# Tuning a nanobody against a colicin D immunity protein domain

The target is a colicin D immunity protein domain-containing protein from an unclassified Chloroflexota bacterium, and this sequence may be just one domain of it: MRPDDPRFATFPRETGPAQLRWFILQTAKGVLSIQEFLADFRSLHEAIERAGAPEYASPQEAKAIWDVLWAVEFCSPDISKEENPEDWYIPEEVLTIVRRSAEKLER

The starting binder is a nanobody (VHH): QVQLVESGGGLVQAGGSLRLSCVVSGSTLSTSNVGWYRQAPGKQRELVAAIASVGKLRYVDSVKGRFTISKDNAKKTVYLQMNSLKPEDTADYFCNLDDVDSDDVNVWGQGTQVTVSS

A model of the two together, with the target as the first chain:
């Protein structure tokens, strides 16, 4: 988290799925870059799971967030070092999935 | 209802092999991401291997070259072939299915225990 960054003024302070939802929505809007998203999203999810089982607002919210978690899992931090580069998403492909999930979250 | 049933776990000596199966009912495997996760006592659940709906494969480094994920769409089954097993592979193994064409299908199985003795 970046406490002095004004983009984070609305970041939810309570540890939980609302923080994951916020990251997805801000990245879909272009407020956060896909690189910033990829740097923090997985570790944020891990922190939420360490704090206890997450309480998603609905099965639909959980599903939209899990679609993104799956995309992040298949994205390499450095695809040039991967033995099979075709097995990995590039960041642009992850952003497409983030935008699709953001649409589902805003329904 | 979508349901996942894992099987194939058991007790095996180090160096041995097991094949886990995850049988899917009530959903379409071909439009789904499926992964094997494991959880040892006192540890967080971790991804082991996954196959994306588009065919992309993912393995964690500790299992590369030893484990192979595959699927059979006709049998609605995802497999994890585990070779050269080590005691650190001891865990409860779960499959997760995420149907990318669905708004609500992300489900877990109940797990199958793998114990690797030295």
């Amino acid at each position: 988290m970046r406490p002095d960054d004004p983009r984070f003024a609305t970041f939810p302070r309570e540890t939980g799925p609302a923080q994951l939802r916020w990251f997805i929505l801000q990245t879909a809007k272009g407020v956060l870059s896909i690189q910033e998203f990829l740097a923090d999203f997985r570790s944020l999810h891990e922190a939420i799971e360490r704090a206890g089982a997450p309480e998603y607002a609905s099965p639909q919210e959980a599903k939209a967030i899990w679609d993104v978690l799956w995309a992040v899992e298949f994205c390499s931090p450095d695809i040039s070092k991967e033995e099979n580069p075709e097995d990995w998403y590039i960041p642009e492909e992850v952003l497409t999935i983030v935008r699709r999930s953001a649409e589902k979250l805003e329904r | 209802q979508v349901q996942l049933v894992e099987s194939g776990g058991g007790l095996v000596q180090a160096g041995g092999s097991l094949r886990l199966s995850c049988v899917v009912s009530g959903s379409t495997l071909s439009t789904s991401n499926v992964g094997w996760y494991r959880q040892a006592p006192g540890k967080q659940r971790e991804l082991v291997a996954a196959i994306a709906s588009v065919g992309k494969l993912r393995y964690v480094d500790s299992v590369k070259g030893r484990f192979t994920i595959s699927k059979d769409n006709a049998k609605k089954t995802v497999y994890l072939q585990m070779n050269s097993l080590k005691p650190e592979d001891t865990a409860d193994y779960f499959c997760n299915l995420d149907d990318v064409d669905s708004d609500d299908v992300n489900v877990w199985g109940q797990g199958t225990q793998v114990t690797v003795s030295s």

Both chains are numbered sequentially, not by an antibody scheme. Every structure and binding effect described here is computed rather than measured.

The nanobody sits against a helical surface bearing target K63, W66, D67, W70, E73 and F74, and a loop carrying target W88 and Y89. CDR1 meets W70, CDR2 covers F74 and the loop, and CDR3 lies over K63, W66 and W70. The framework adds contacts, including a salt bridge from binder R45 to target E49.

Each design mutates the baseline, the best sequence so far, and is compared with it. Mutations always refer to the binder.

## 1. V54S

V54S, in CDR2, is computed to be about neutral. The valine only grazes target Y89, and the serine makes no lasting contact, so there seems to be little to lose. The baseline is unchanged.

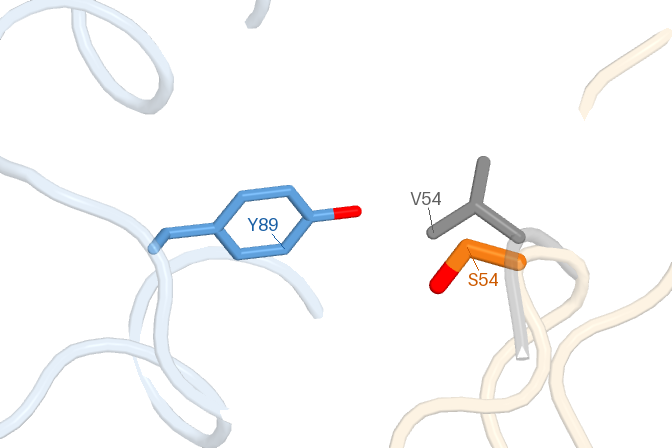
V54S beside target Y89, with the old side chain in gray, the new one in orange and target residues in blue. Here and below, any dashes link polar atoms that lie close in one sampled model; the text follows the consensus of the predictions, so the two can differ.

## 2. G35N

In CDR1, G35N is computed to be strongly unfavorable. Binder G35 lies just within reach of target W70, and with asparagine there the nanobody cannot be placed reliably. The added side chain may be too large or too polar for the space. Glycine stays.

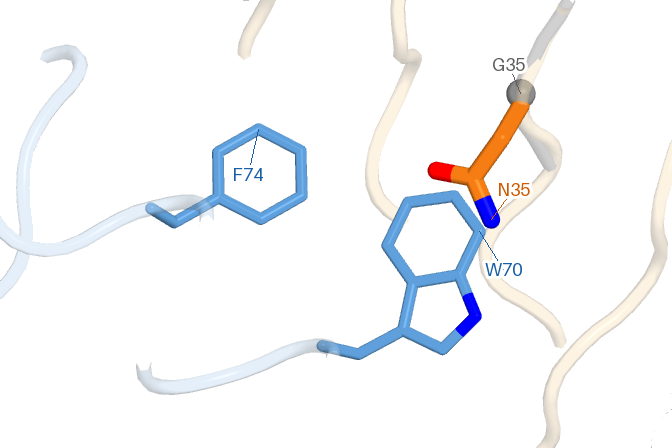
G35N laid onto the baseline pose, with target W70 and F74.

## 3. N33Y and L57V

Combining N33Y in CDR1 with L57V in CDR2 is computed to be highly unfavorable. Binder N33 rests against target W70, while L57 brushes target F74 and D87. The variant has no trustworthy pose. Tyrosine's bulk or valine's branching near the backbone could be responsible, and neither is kept.

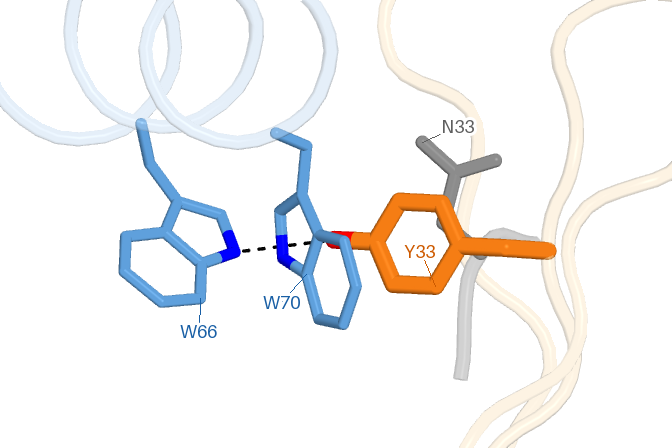
N33Y with target W66 and W70.

## 4. A52N and D98Y

A52N in CDR2 and D98Y in CDR3 are together computed to be favorable. Binder N52 keeps alanine's contact with target F74 and adds a hydrogen bond to target Y89.

Binder D98 forms a salt bridge with target K63 and touches W70, but it also sits near the like charge of target D67. Tyrosine removes that repulsion, lies against K63, W66, D67 and W70, and hydrogen-bonds to K63 and D67, including their backbones. A neutral ring with a polar tip plausibly suits this mix of charged and aromatic residues.

Elsewhere, the backbones of binder L57 and V100 gain hydrogen bonds to target D87 and K63, respectively. Binder N96 loses its bond to target W70, and binder D103 its salt bridges to target K104 and R107. The two mutations cannot be credited separately, and both enter the baseline.

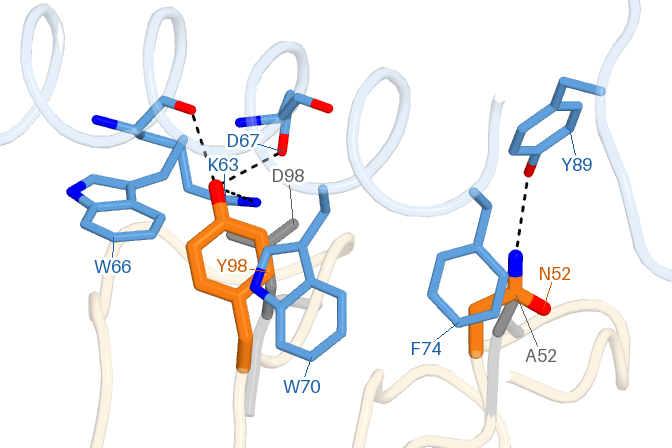
D98Y and A52N with target K63, W66, D67, W70, F74 and Y89.

## 5. D103T and V105F

The CDR3 pair D103T and V105F is computed to be unfavorable. Neither residue at binder position 103 holds a steady contact. Phenylalanine at 105 extends valine's contact with target A62 to K63 and W66, but binder Y98 stops packing against K63. The new ring may compete with Y98, though the lost charge could also matter. The pair is dropped.

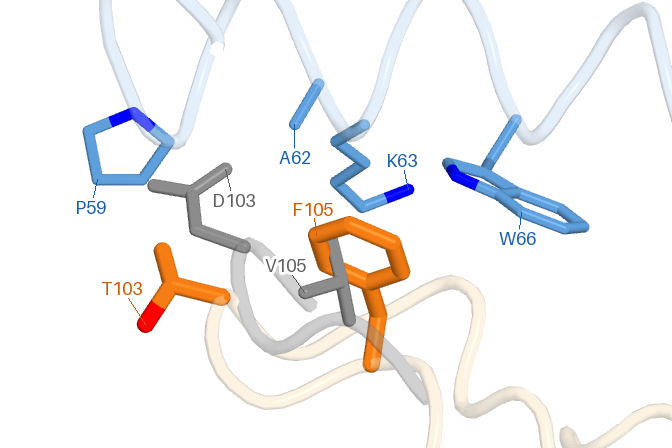
V105F and D103T with target P59, A62, K63 and W66.

## 6. L57I and V100E

With L57I in CDR2 and V100E in CDR3, the change is computed to be very unfavorable. In the baseline, binder L57 touches target D87 and bonds to it through the backbone, as V100 bonds to target K63. The variant's placement is uncertain. Backbone bonds depend on loop shape, which either mutation might disturb. The baseline stands.

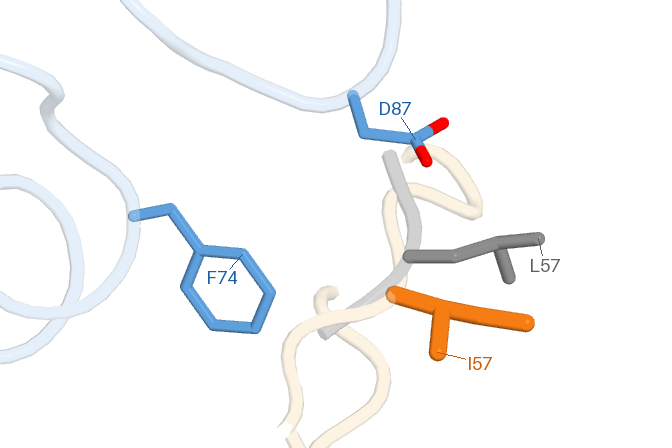
L57I with target F74 and D87.

## 7. N33L and G55S

N33L in CDR1, paired with G55S in CDR2, is computed to be unfavorable. Leucine reaches target F74 as well as W70, while serine loses glycine's faint contact with target D87. Binder V54 settles against target Y89, binder K64 forms a salt bridge with target E82, and binder L57 now bonds to the backbone of D87. However, binder Y98 loses its packing against target K63. These mixed changes give no clear cause, and both mutations are discarded.

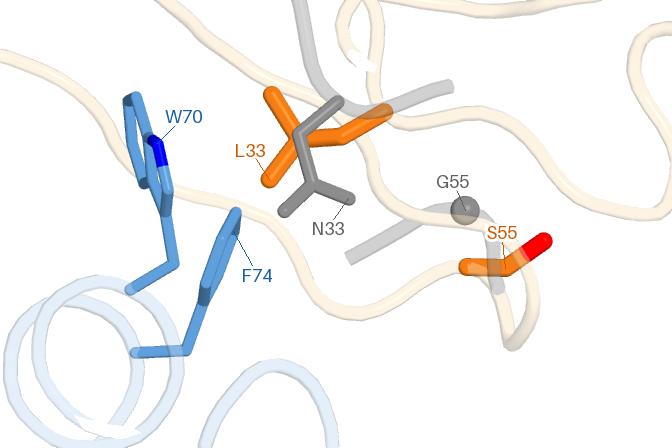
N33L and G55S with target W70 and F74.

## 8. V34A and G35A

The neighboring CDR1 mutations V34A and G35A are computed to be favorable. Binder position 34 skims target W70 before and after, and A35 gains a light touch there. In CDR3, a backbone hydrogen bond to target K63 passes from binder V100 to D104. Such small changes do not explain the gain, which may come from how the nanobody's own residues fit together. Both alanines are carried forward.

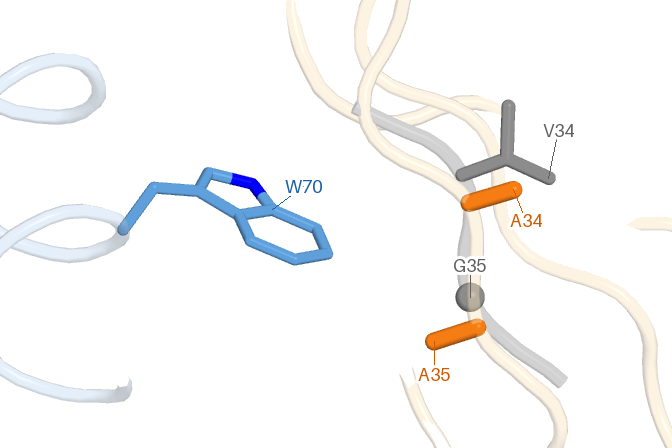
V34A and G35A with target W70.

## 9. N52Y and V100D

Making N52Y in CDR2 along with V100D in CDR3 is computed to be strongly unfavorable. Binder N52 contacts target F74 and bonds to Y89, whereas V100 is now only marginally in touch with target K63. No dependable pose emerges. Tyrosine may overfill the space at 52, or aspartate may burden an already acidic CDR3. Neither is adopted.

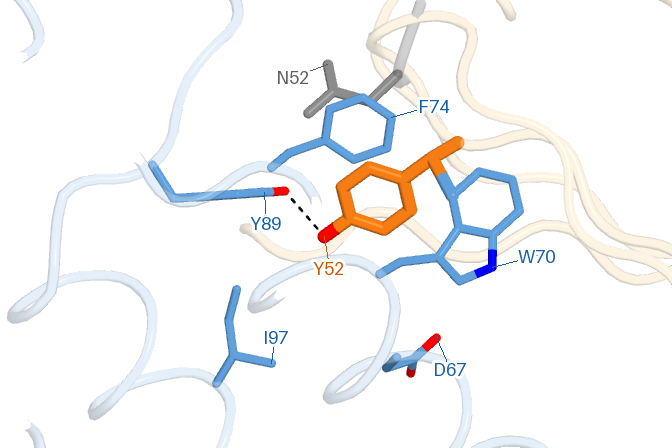
N52Y with target D67, W70, F74, Y89 and I97.

## 10. D99Y and D101Y

D99Y and D101Y, both in CDR3, are computed to be unfavorable by a wide margin. Binder D99 offers a backbone hydrogen bond to target K63, and D101 lies at the edge of that lysine. The variant cannot be positioned with confidence. Replacing acids with large rings may reshape the loop or weaken its attraction to K63. The aspartates remain.

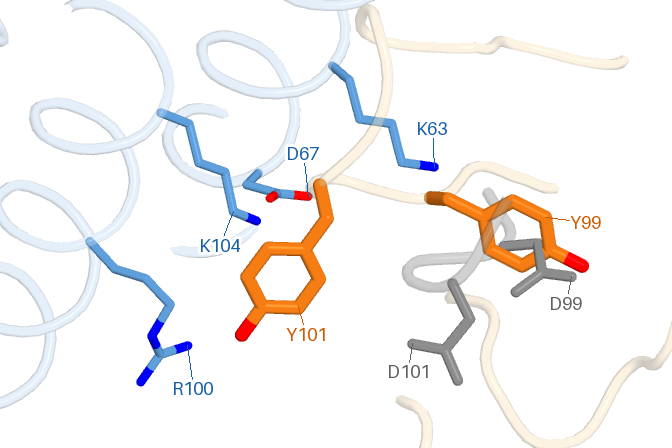
D101Y and D99Y laid onto the baseline pose, with target K63, D67, R100 and K104.

## 11. N33H

On its own, N33H in CDR1 is computed to be favorable and joins the baseline. Histidine lies against target W70 just as asparagine does, so no new partner explains the gain. Its compact, polar ring may simply fit the tryptophan better. Tyrosine and leucine at this position appeared only alongside other mutations, so they offer no clean comparison.

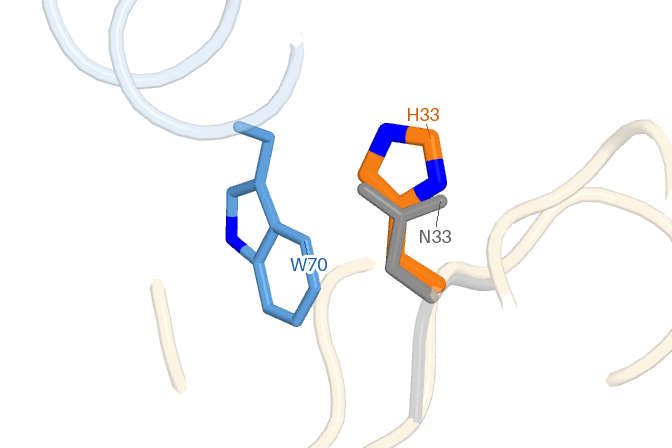
N33H with target W70.

## 12. V100T

For V100T in CDR3, the computed effect is essentially neutral. Threonine has nearly the shape of valine, and both make only glancing contact with target K63. The added hydroxyl apparently finds no useful role, and the baseline keeps valine.

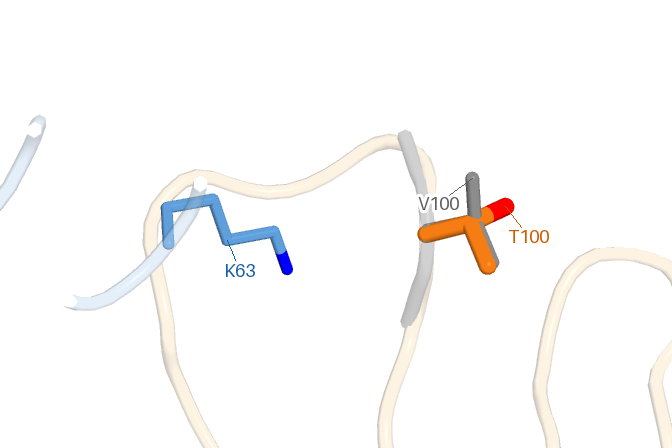
V100T with target K63.

## 13. R58Y

The single CDR2 mutation R58Y is computed to be highly unfavorable. Binder R58 lies against target F74 and W88, forms a salt bridge with target E73 and hydrogen-bonds to its backbone. Tyrosine preserves the aromatic contacts but loses the links to E73, and the bond from binder L57 to target D87 disappears too.

New packing, from binder H33 to target F74 and from binder Y37 and L47 to target W70, does not compensate. Arginine's charge and hydrogen bonding appear to be what count, and it stays.

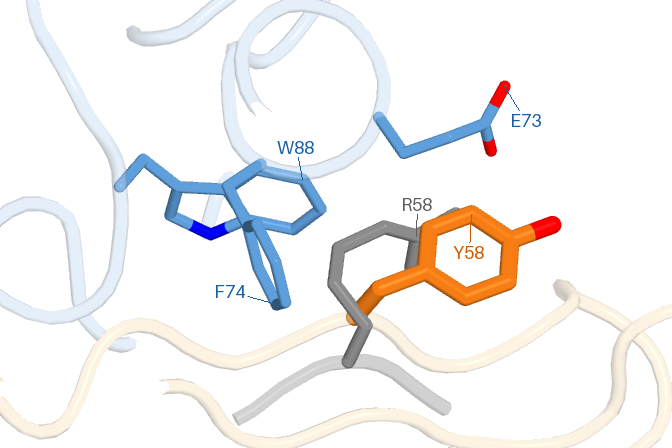
R58Y with target E73, F74 and W88.

## 14. V100D and D103Y

Together, V100D and D103Y in CDR3 are computed to be very unfavorable. Both original residues just skirt target K63. Binder D100 gains a backbone bond to K63 but brings negative charge close to target D67, while Y103 spreads over target P59, Q60 and K63.

Binder Y98 gains a bond to K63, and L57 packs against target D87. Yet hydrogen bonds vanish from binder L57 to D87, from R58 to the target E73 backbone, and from D104 to K63. Repulsion and these losses may outweigh the additions. The baseline holds.

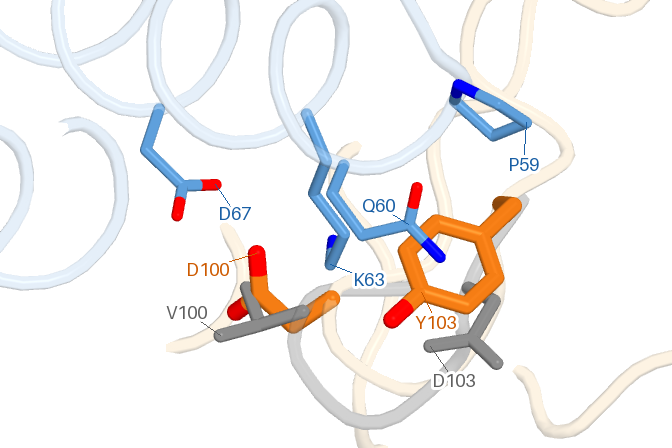
D103Y and V100D with target P59, Q60, K63 and D67.

## 15. N106Y

N106Y, near the end of CDR3, is computed to be strongly unfavorable. Binder N106 touches target W66 and hydrogen-bonds to W70. Tyrosine keeps W66 and reaches target Y56, but gives up that bond.

Binder A35 and A50 now press against W70, and binder Y37 bonds to target E73. Meanwhile, binder N52 loses its bond to target Y89, and K56 loses both target F74 and its bond to the E86 backbone. The larger ring seems to shift the nanobody at CDR2's expense, so asparagine is retained.

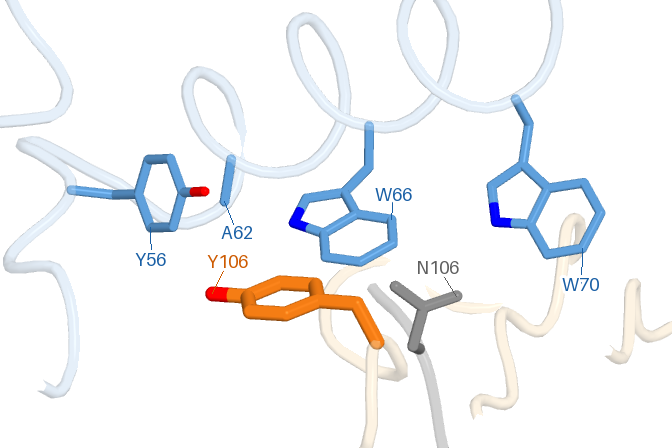
N106Y with target Y56, A62, W66 and W70.

## 16. A34I and S102P

A34I in CDR1 plus S102P in CDR3 is computed to be far less favorable than the baseline. Binder A34 has slight contact with target W70, and the S102 backbone bonds to target K63. The variant yields no convincing pose. Proline may bend CDR3 out of shape, or isoleucine may crowd CDR1. Both are set aside.

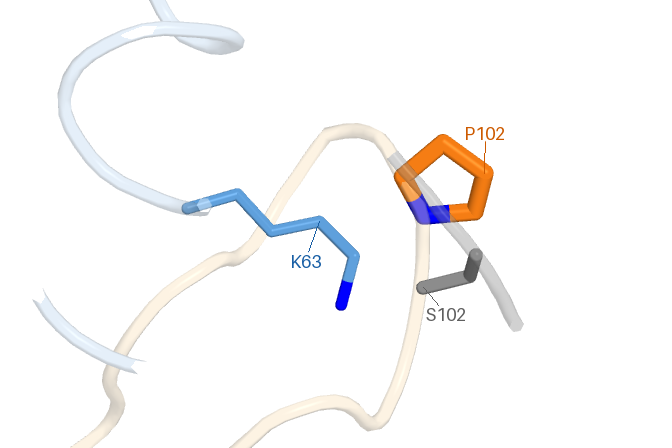
S102P with target K63.

## 17. N52L and K56E

Within CDR2, N52L and K56E are jointly computed to be highly unfavorable. Binder N52 touches target F74 and bonds to Y89. Binder K56 lies among target F74, D87, W88 and Y89 and bonds to the E86 backbone. The variant's position is unresolved. Leucine's side chain cannot hydrogen-bond, and glutamate would face an acidic loop, so either could be at fault. Neither is kept.

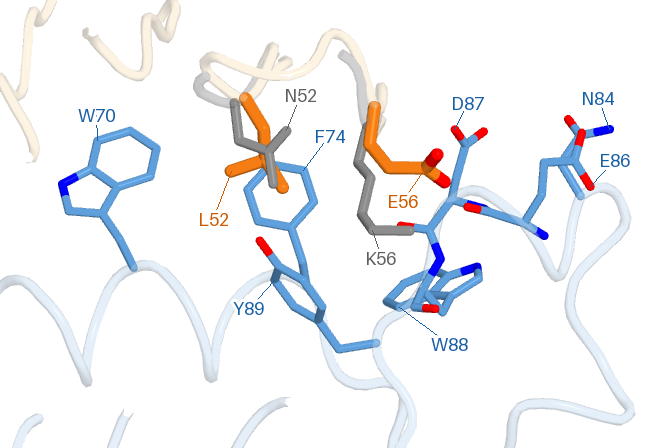
K56E and N52L laid onto the baseline pose, with target W70, F74, N84, E86, D87, W88 and Y89.

## 18. V54N and S102W

The combination of V54N in CDR2 and S102W in CDR3 is computed to be strongly unfavorable. Asparagine turns a faint contact with target Y89 into a hydrogen bond, and tryptophan preserves serine's backbone bond to target K63. Binder A50 gains contact with target W70, and V100 regains its backbone bond to K63, but binder D104 loses its own and Y98 no longer packs against that lysine. Tryptophan may rearrange CDR3, though the cause is not isolated. The baseline is unchanged.

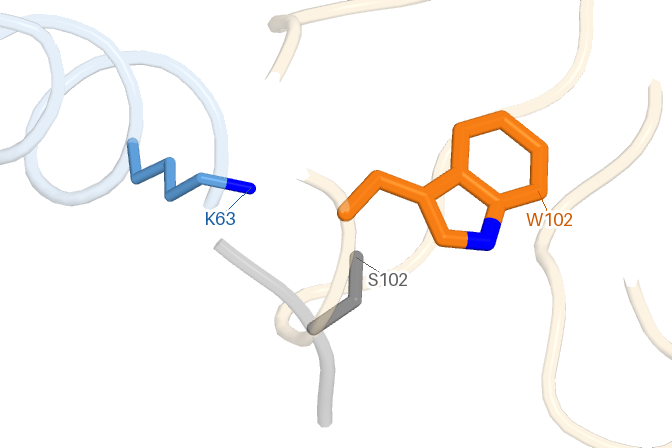
S102W with target K63.

## What this target wants from a binder

The best design is the one from design 11, carrying N33H, V34A, G35A, A52N and D98Y: QVQLVESGGGLVQAGGSLRLSCVVSGSTLSTSHAAWYRQAPGKQRELVAAINSVGKLRYVDSVKGRFTISKDNAKKTVYLQMNSLKPEDTADYFCNLYDVDSDDVNVWGQGTQVTVSS

It is computed to be far more favorable than the start, and its interface is predicted with confidence.

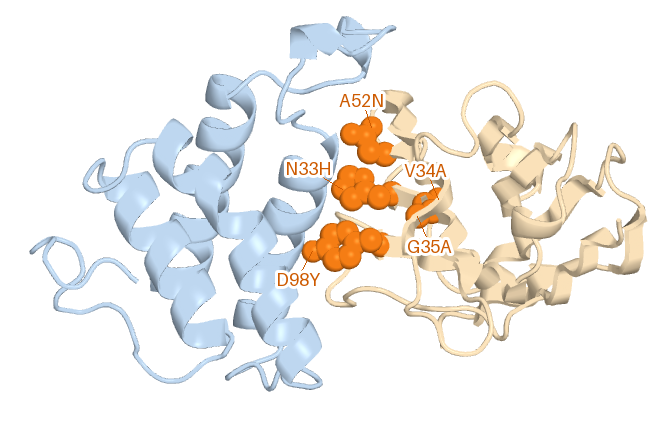
The final complex, with the target in pale blue, the binder in pale orange and side chains that differ from the start as orange spheres.

Around target W66 and W70, the predictions favor histidine at binder 33, small alanines at 34 and 35, and a hydrogen-bonding asparagine at 106. A neutral, polar aromatic at binder 98 links this patch to target K63 and D67, although Y98 was introduced together with N52. The backbones of binder D99, S102 and D104 also hold K63, and V105 rests against target A62 and K63.

In CDR2, the predictions favor arginine at 58 for target E73, lysine at 56 for the acidic and aromatic loop from target E86 to Y89, and a small polar residue at 52 for target F74 and Y89. Binder A50 also covers F74, and the L57 backbone holds target D87. Binder 54 tolerates serine and 100 tolerates threonine, without gain.

The clearest mutations to avoid are G35N, R58Y and N106Y, each computed to be strongly unfavorable alone. Paired mutations also suggest caution with acids at binder 56 and 100 and with further large rings in CDR3. Across these predictions, added contact often fails to help when existing hydrogen bonds or the packing of binder Y98 are lost.